# An antibody Fv against an AsnC-type protein

The binder covered a patch of helix, loop and strand on an HTH AsnC-type domain-containing protein from a hydrothermal vent metagenome. This surface mixed charged side chains with small hydrophobic ones and exposed backbone.

Target sequence: MDSIDKEILKELRVDARIPVTVLAERVGRSRAAVQARLDKLENSGAIRGYTIVEAPDPHSCQQTGAIVSVSVAVRSDANGLVDVFQKIPEVFSCMSVTGENAFVLLITRCSPDRLKEVVELIYETKGVTKTDTVVSLKTDF

Starting heavy and light variable domains: VH: QVQLVQSGAEVKKPGSSVKVSCKAFGGNFSKLVFSWVRQAPGQGLEWMGRIIPTLDLANYAQKFQGRVTLIADKSTNTAYMELSSLRSEDTAVYYCAGTSGSRMKQGFAIWGQGTMVTVSS VL: DIQMTQSPSSLSASVGDRVTITCRASQGVEKYLAWYQQKPEKAPKSLIYAASNLFSGVPSRFSGSGSGTDFTLTISSLQPEDFATYYCQQTLHLSDTFGGGTKVEIK

Here is the predicted structure of the unmutated complex.
């Protein structure tokens, strides 16, 4: 990936809907050259996809988000646990981490009753020995 | 009180498949986790796998991986175990056993009555 | 998979005897160990969960102890209806491994 490709990515981070003609002018290349570079970035996986940034829903469930740290009994259980966590709708991120815990899970905002159910499901999952839950009181930014 | 009622005994030829049903009565099917355990004549208990209906997620014992399929049907409150490529060594009583999803690590609270599957030519 | 080793594989005892059965896990299972009773041609009956807690309806002569890798099922005063095979099961790890069983026979 060269400096032109990096400049293309920088412009797309600001405006993913930028017209290719405008992008070409900004990076100092022809429209065809920029289109070829975009195709290469997409095909190689340097651009994995495009998404939108939505406004926060002020009518969502209570403004509780949580972080759950998970310890496991043995490392061989860990792969099966990722599959379980992935099936829980409120778990939107699962990070394998170093240290005492095996995972850190990010839990979307939901009602206090639903959060309790999700945390209990995580703890009662086979292979999980300990959980530690930090509940978000407010998302400042 | 939850009860598990299994389908009747089956006689099968080698190479065929069997599908054993386990119907749950008197509880919330979607909050149960179902395991399948078999017992060959004169032998001990052998765990085959589990299904978590709310997650539509099954885990299998390594010995049965590729031959066993577990299914949960919420519309009929019935769990199924399908075992393919049957051999004479698969002759056994097959049990379904259940626990609450909030108590998965506490072992099986309820057992089905068992289903005898005989594999012979 | 976790290996569960029960001892003894069988024993003979008289009514009124104190009976002790052991179960050892190849790796730590904390307190997540269950005990089941099975009579011939019957489904297993759940006795104990989490090493020491009785399931509903289980007589108080049954007790369990242990944690980590070593566990014990005790019948304080053996009754005629206690002739059965007893199985331990670890319930922590993804594979729910059973012990080989202990057959309790009357002398």
């Amino acid at each position: 990936m060269d400096s032109i490709d990096k400049e293309i990515l920088k412009e797309l981070r600001v405006d993913a809907r930028i017209p290719v003609t405008v992008l070409a002018e900004r990076v100092g290349r022809s429209r065809a050259a920029v289109q070829a570079r975009l195709d290469k970035l997409e095909n190689s996986g340097a651009i994995r996809g495009y998404t939108i940034v939505e406004a926060p829903d002020p009518h969502s469930c209570q403004q509780t988000g949580a972080i759950v740290s998970v310890s496991v009994a043995v490392r061989s259980d860990a792969n099966g646990l990722v599959d379980v966590f992935q099936k829980i709708p409120e778990v939107f991120s699962c990070m394998s981490v170093t240290g005492e815990n095996a995972f850190v899970l990010l839990i979307t905002r939901c009602s206090p009753d639903r959060l309790k159910e999700v945390v209990e499901l995580i703890y009662e999952t086979k292979g999980v020995t300990k959980t530690d839950t930090v509940v978000s009181l407010k998302t400042d930014f | 009180q939850v009860q598990l009622v299994q389908s009747g005994a089956e006689v099968k030829k080698p190479g065929s498949s069997v599908k054993v049903s386990c119907k749950a009565f008197g509880g919330n099917f979607s909050k149960l986790v179902f395991s399948w355990v078999r017992q060959a004549p004169g032998q001990g208990l052998e765990w085959m796998g589990r299904i978590i209906p709310t997650l539509d997620l099954a885990n299998y014992a390594q010995k049965f991986q590729g031959r066993v399929t577990l299914i949960a049907d919420k519309s009929t409150n019935t769990a199924y175990m399908e075992l393919s490529s049957l051999r004479s060594e698969d002759t056994a009583v097959y049990y379904c056993a259940g626990t609450s999803g909030s108590r998965m690590k506490q072992g099986f609270a309820i057992w089905g009555q068992g289903t005898m599957v005989t594999v012979s030519s | 998979d976790i290996q569960m080793t029960q001892s003894p594989s069988s024993l003979s005892a008289s009514v009124g005897d104190r009976v002790t059965i052991t179960c050892r896990a190849s790796q730590g299972v904390e307190k997540y160990l269950a005990w089941y009773q099975q009579k011939p041609e019957k489904a297993p009956k759940s006795l104990i969960y989490a090493a020491s807690n009785l399931f509903s309806g289980v007589p108080s002569r049954f007790s369990g102890s242990g944690s980590g890798t070593d566990f014990t099922l005790t019948i304080s005063s053996l009754q005629p209806e206690d002739f059965a095979t007893y199985y331990c099961q670890q319930t922590l790890h993804l594979s729910d491994t059973f012990g080989g069983g202990t057959k309790v026979e009357i002398k």

All structures and binding outcomes here were predicted, and none was measured. Numbering runs sequentially along each chain, without an antibody numbering scheme. Binder residues are labelled heavy or light, and each candidate was made from and compared with the incumbent, the best design so far.

## 1. Heavy L32→Q

The heavy L32→Q mutation seemed to help predicted binding. Neither leucine nor glutamine at this CDR-H1 position touched the target consistently, although heavy R103 gained a contact with target E124. Any benefit was presumably indirect. This candidate became the incumbent.

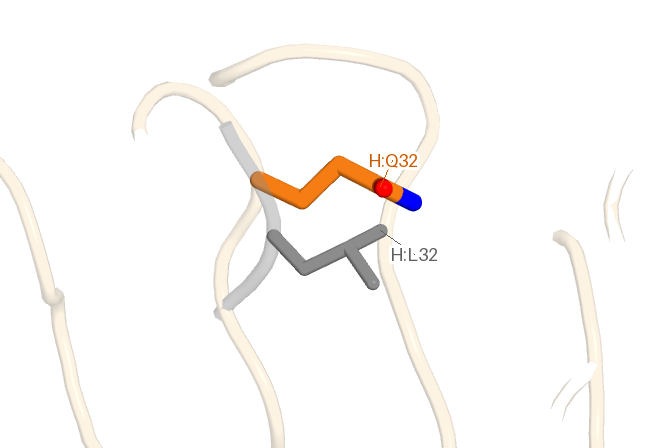
Heavy L32→Q has no target residue near enough to draw; close-ups show old side chains in gray, new ones in orange and target residues in blue. These views use one predicted model apiece and draw its polar contacts as dashes; the text counts only contacts that most of the models share.

## 2. Heavy K31→R/light H93→N

With heavy K31→R/light H93→N applied, predicted binding was reduced. Arginine preserved the CDR-H1 salt bridge to target E117. In CDR-L3, histidine had rested against target V74, whereas asparagine only grazed target D77, K126 and G127. Heavy S102 gained a hydrogen bond to target E120. The lost ring contact was a plausible cause, but neither mutation was tested alone.

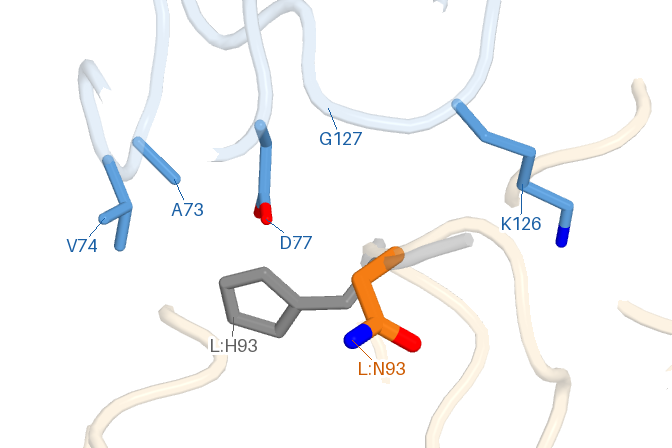
Light H93→N is shown with target V74, D77, K126 and G127.

## 3. Heavy R103→K

Heavy R103→K left the modelled complex about as stable as before. In CDR-H3, lysine kept arginine's contact with target E124 but lost its salt bridge to target E120. A positive charge near these glutamates may have been enough, and the incumbent stayed.

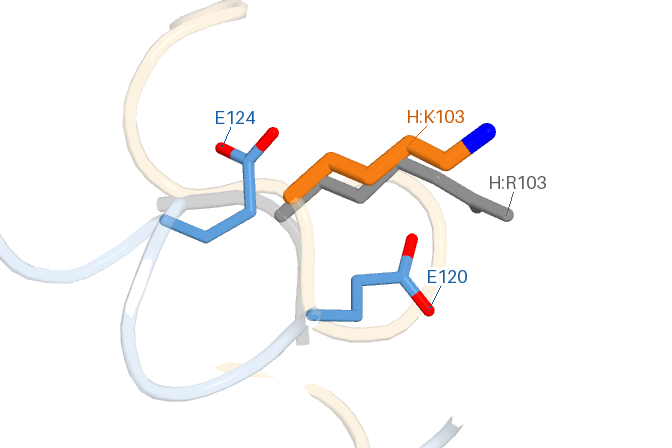
Heavy R103→K is shown with target E120 and E124.

## 4. Heavy K105→N

Heavy K105→N likely made a far looser binder, according to the prediction. This CDR-H3 lysine had lain along target Y123 and E124, hydrogen-bonding to the backbone of target Y123 and V128 and, through its own backbone, to target E124. Asparagine merely leaned on target K126, and the hydrogen bond from light Y32 to target Y123 also vanished. The short, neutral amide probably could not replace lysine's reach and charge.

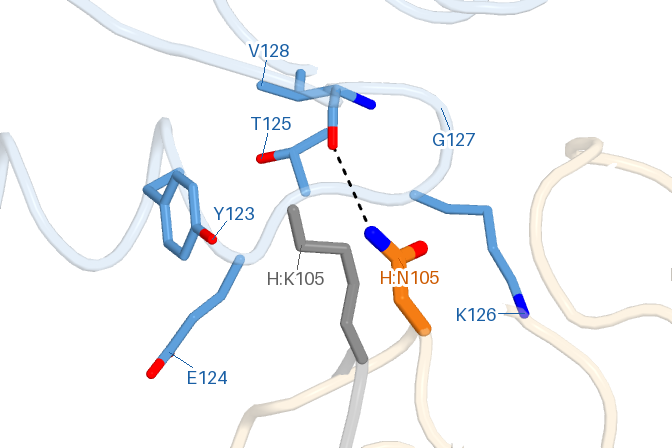
Heavy K105→N is shown with target Y123 through V128.

## 5. Heavy K105→Q/light D96→K

In silico, heavy K105→Q/light D96→K lowered affinity sharply. No reliable binding arrangement emerged. The pair removed the lysine that bonded to the target backbone and put a positive charge where CDR-L3 had formed a salt bridge with target K126. Either could have been damaging.

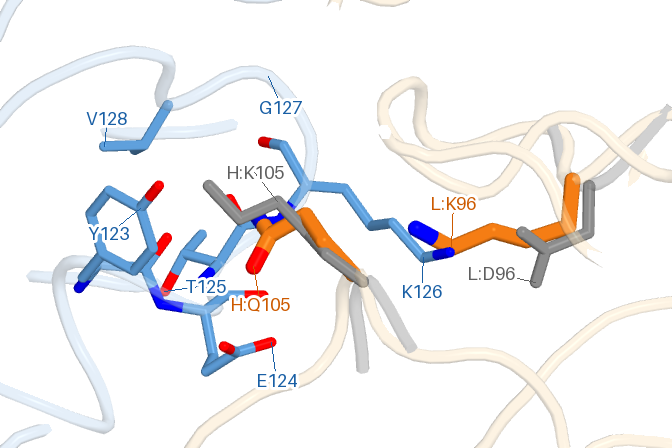
Heavy K105→Q/light D96→K is overlaid on the earlier design's pose, beside target Y123 through V128.

## 6. Light D96→N

Light D96→N came out as probably looser than the incumbent in the prediction. Asparagine still touched and hydrogen-bonded to target K126, but could not form a salt bridge. That lysine also lost its contact with heavy R50 and its hydrogen bond to the heavy M104 backbone. Since aspartate and asparagine are similar in size, the charge appeared to matter.

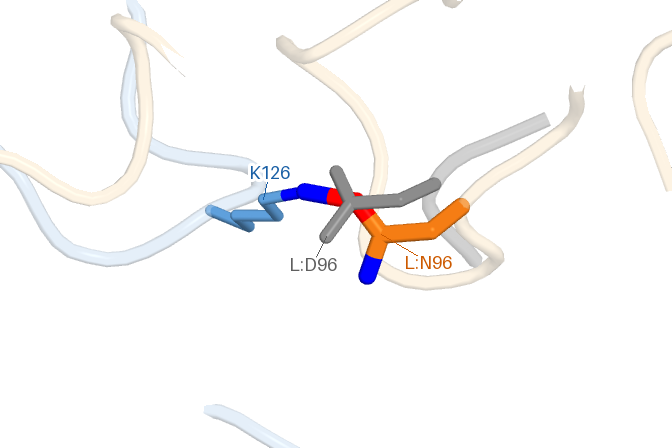
Light D96→N is shown with target K126.

## 7. Heavy L55→E

The heavy L55→E mutation seemed to hurt predicted binding badly. The CDR-H2 leucine had nestled against target K87, I88 and L121, while the glutamate candidate could not be placed with confidence. Despite the nearby lysine, this largely hydrophobic patch was probably a costly place for a carboxylate.

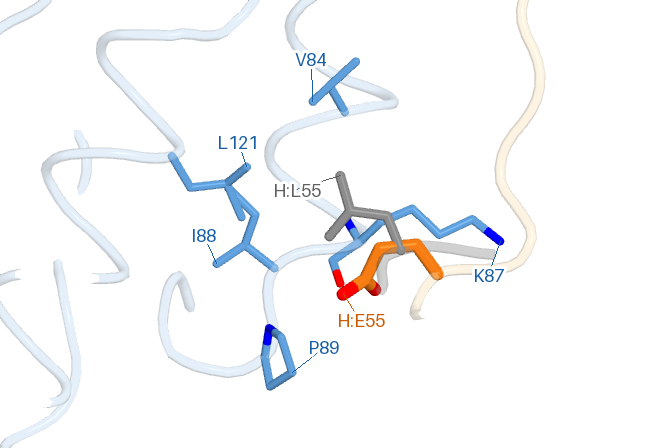
Heavy L55→E is overlaid on the earlier design's pose, near target K87, I88 and L121.

## 8. Heavy K105→W

With heavy K105→W applied, predicted binding fell steeply. The model found no dependable pose, so no new contacts could be read. Tryptophan's rigid, uncharged ring presumably could not copy the way lysine reached the backbone of target Y123 and V128.

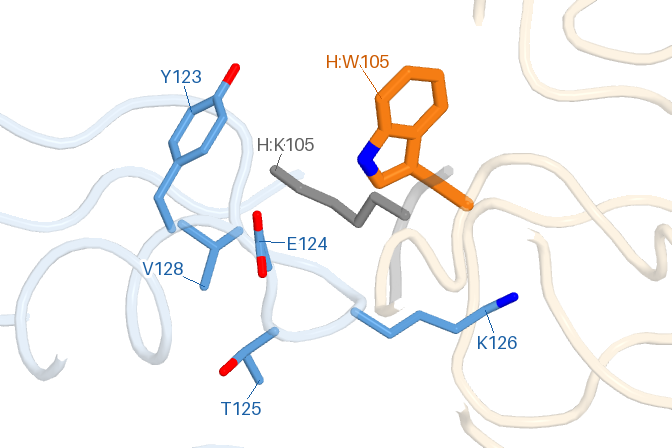
Heavy K105→W is shown with target Y123, E124 and V128.

## 9. Heavy L57→R/light H93→N

Heavy L57→R/light H93→N greatly destabilized the modelled complex, leaving its arrangement uncertain. The CDR-H2 leucine had covered target V84 and K87, where arginine would bring like charges together. Light H93→N had also appeared in the milder setback of candidate 2, which cast suspicion on the arginine without isolating it.

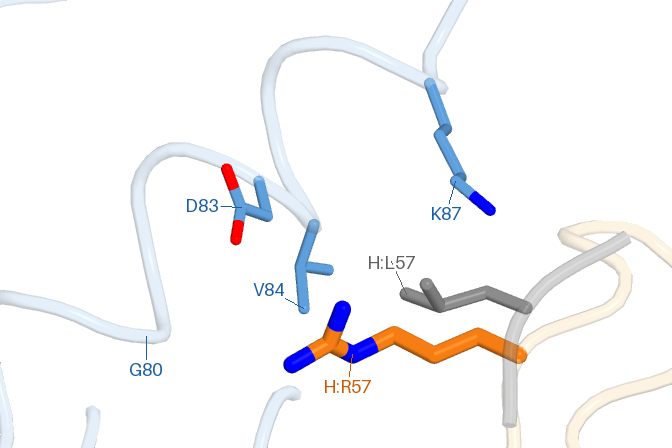
Heavy L57→R is shown with target D83, V84 and K87.

## 10. Heavy R50→N/heavy L55→F

Heavy R50→N/heavy L55→F was predicted to make a looser binder. Asparagine removed a CDR-H2 positive charge from beside target K126, but also gave up that contact. Phenylalanine left target K87 and I88 and lay against target R114, E117, V118 and L121. The backbones of heavy M104 and light T91 lost their hydrogen bonds to target K126, suggesting a shifted pose that either mutation might have caused.

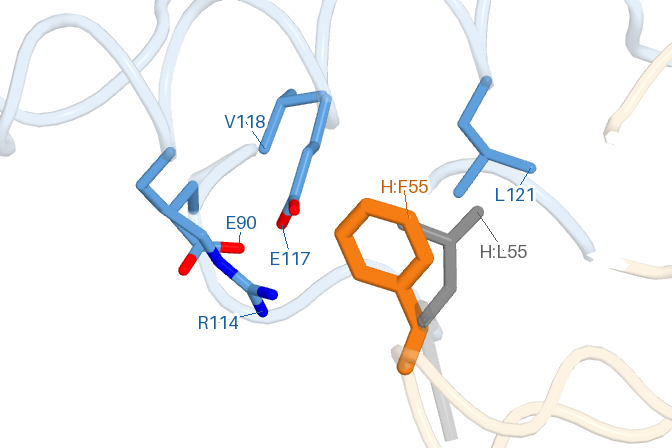
Heavy L55→F is shown near target R114, E117, V118 and L121, with the old binder laid onto the new pose.

## 11. Heavy M104→Q

In silico, heavy M104→Q did not appreciably alter affinity. This CDR-H3 position bonded to target E124 and K126 through its backbone, which probably explained its tolerance. Glutamine kept those bonds and added contact with target K126, but did not displace the incumbent.

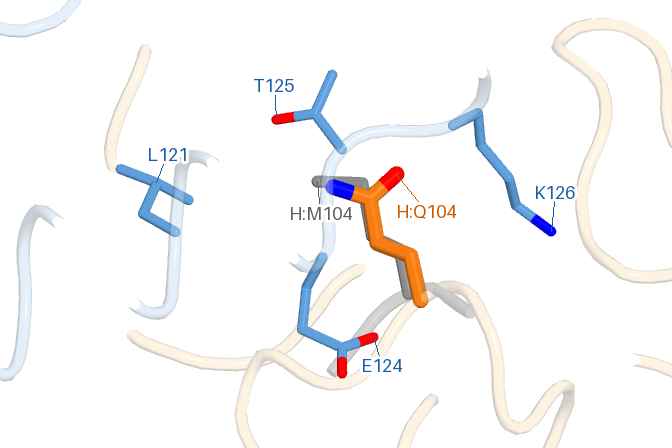
Heavy M104→Q is shown with target E124, T125 and K126.

## 12. Light L92→F/light L94→Q

Light L92→F/light L94→Q emerged as probably tighter than the incumbent in the prediction. In CDR-L3, phenylalanine retained leucine's contacts with target A73, G127 and T129 and the backbone hydrogen bond to target G127, while also reaching target V128. Light L94 had only brushed target D77 and K126, and glutamine brushed just the latter. Broader coverage by the ring, or a polar residue at a lightly engaged position, could have helped. Both mutations joined heavy L32→Q in the new incumbent.

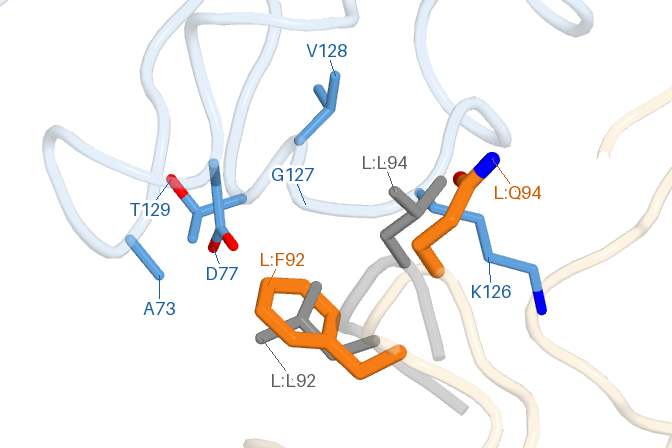
Light L92→F/light L94→Q is shown with target A73, D77 and K126 through T129.

## 13. Heavy L57→E/heavy S102→D

The heavy L57→E/heavy S102→D pair seemed to hurt predicted binding severely. Glutamate still touched target V84 and gained a salt bridge with target K87. In CDR-H3, serine had skimmed target E120, L121 and E124; aspartate skimmed only the last, and heavy R103 lost its salt bridge to target E120. Repulsion from these glutamates, or a charge against valine, may have outweighed the new ion pair.

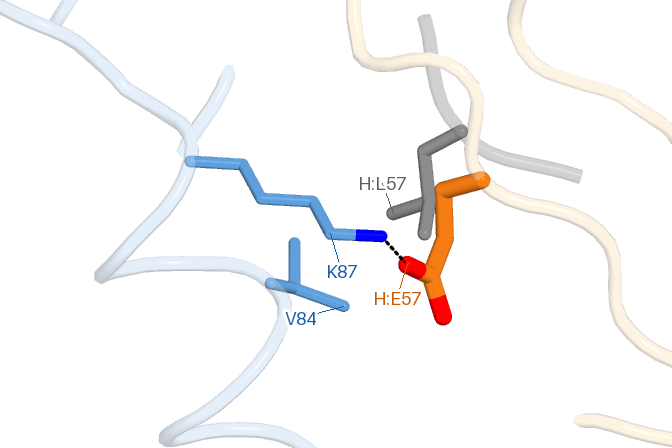
Heavy L57→E is shown with target V84 and K87.

## 14. Heavy R103→K

With heavy R103→K applied to the updated incumbent, predicted binding was maintained. This time lysine kept both the salt bridge to target E120 and the contact with target E124. Either basic residue appeared adequate, and arginine stayed.

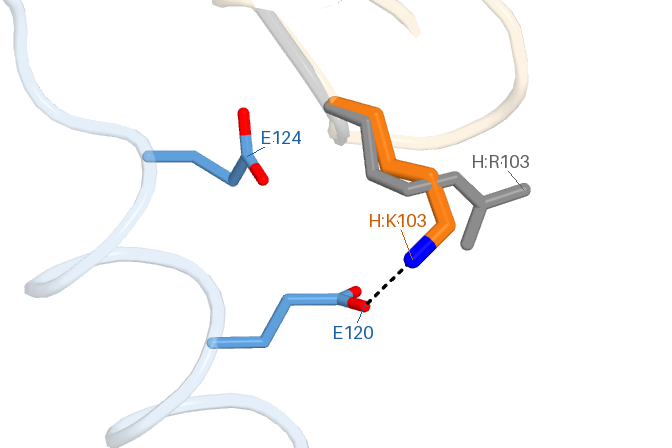
Heavy R103→K is shown with target E120 and E124.

## 15. Heavy L55→Y

Heavy L55→Y destabilized the modelled complex. Tyrosine kept the contact with target K87 but exchanged target I88 for L121, and heavy M104 lost its backbone hydrogen bond to target E124. As with phenylalanine, a bulky ring may have fitted this patch less well than leucine.

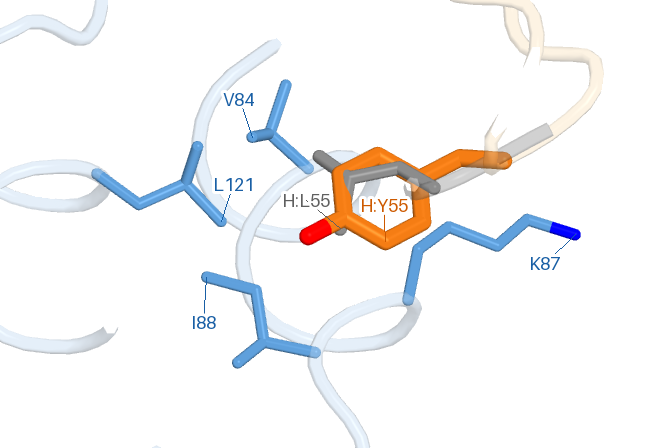
Heavy L55→Y is shown with target K87, I88 and L121.

## 16. Light E30→L

Light E30→L likely made a looser binder, by prediction. Both glutamate and leucine at this CDR-L1 position lay against target T129, so the contacts did not explain the loss.

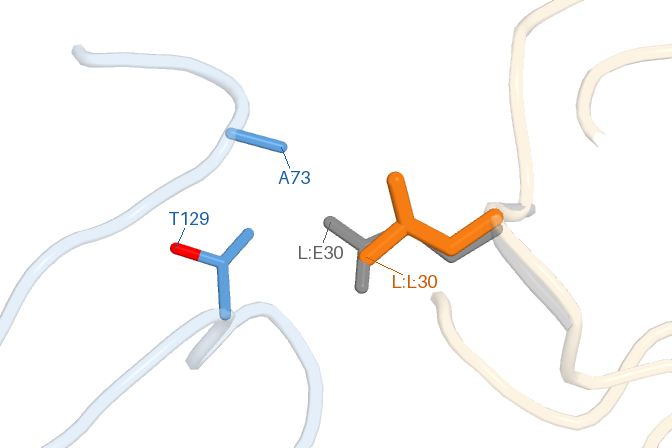
Light E30→L is shown with target A73 and T129.

## 17. Heavy L55→Y/light T91→D

In silico, heavy L55→Y/light T91→D lowered affinity greatly. Tyrosine touched target K87 but lost I88, while the CDR-L3 aspartate kept threonine's backbone hydrogen bond to target K126 without adding a salt bridge. Heavy K31 lost its salt bridge to target E117, heavy M104 its bond to target E124, and heavy K105 its packing against target Y123. Tyrosine alone had cost less, so aspartate probably added to the damage.

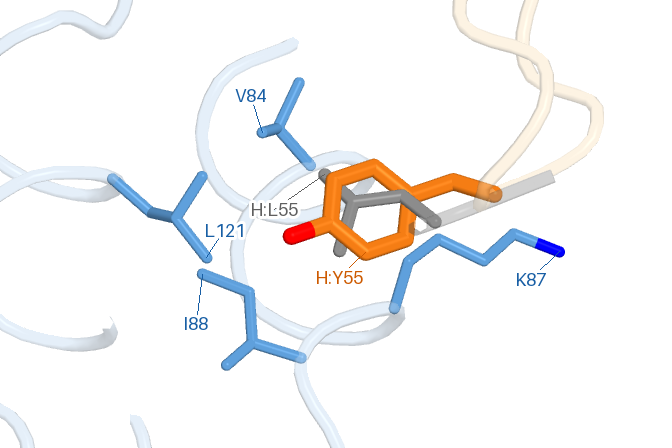
Heavy L55→Y is shown with target K87, I88 and L121.

## The final design and what this target wants

Candidate 12 was the best overall, carrying heavy L32→Q/light L92→F/light L94→Q. It was predicted to bind far better than the starting design, with moderate confidence in the interface.

Final sequences: VH: QVQLVQSGAEVKKPGSSVKVSCKAFGGNFSKQVFSWVRQAPGQGLEWMGRIIPTLDLANYAQKFQGRVTLIADKSTNTAYMELSSLRSEDTAVYYCAGTSGSRMKQGFAIWGQGTMVTVSS VL: DIQMTQSPSSLSASVGDRVTITCRASQGVEKYLAWYQQKPEKAPKSLIYAASNLFSGVPSRFSGSGSGTDFTLTISSLQPEDFATYYCQQTFHQSDTFGGGTKVEIK

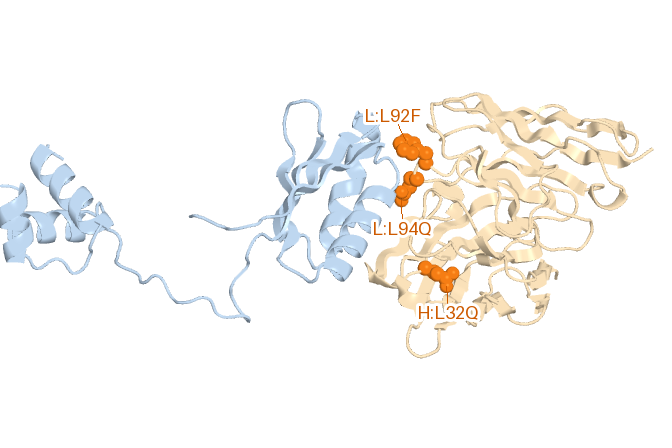
The final complex is shown with the target in pale blue, the binder in pale orange and side chains that differ from the start as orange spheres.

The predictions favored a firm hold on target Y123 through T129. This called for lysine at heavy 105 to reach the target backbone, and a negative charge at light 96 to pair with target K126. Light Y32 hydrogen-bonded to target Y123, while light T91 and heavy M104 contributed through their backbones, the latter tolerating glutamine. Phenylalanine at light 92 was favored together with glutamine at light 94, as was glutamine at heavy 32, away from direct contact.

Around this core, the predictions favored leucines at heavy 55 and 57 over target V84, K87 and I88, and accepted either basic residue at heavy 103, near target E120 and E124. Heavy K31, light E30 and light H93 were best left in place on this evidence. The changes to avoid were replacing heavy K105, removing the charge of light D96, putting charges on the CDR-H2 leucine positions or rings at heavy 55, and probably adding acids at heavy 102 or light 91.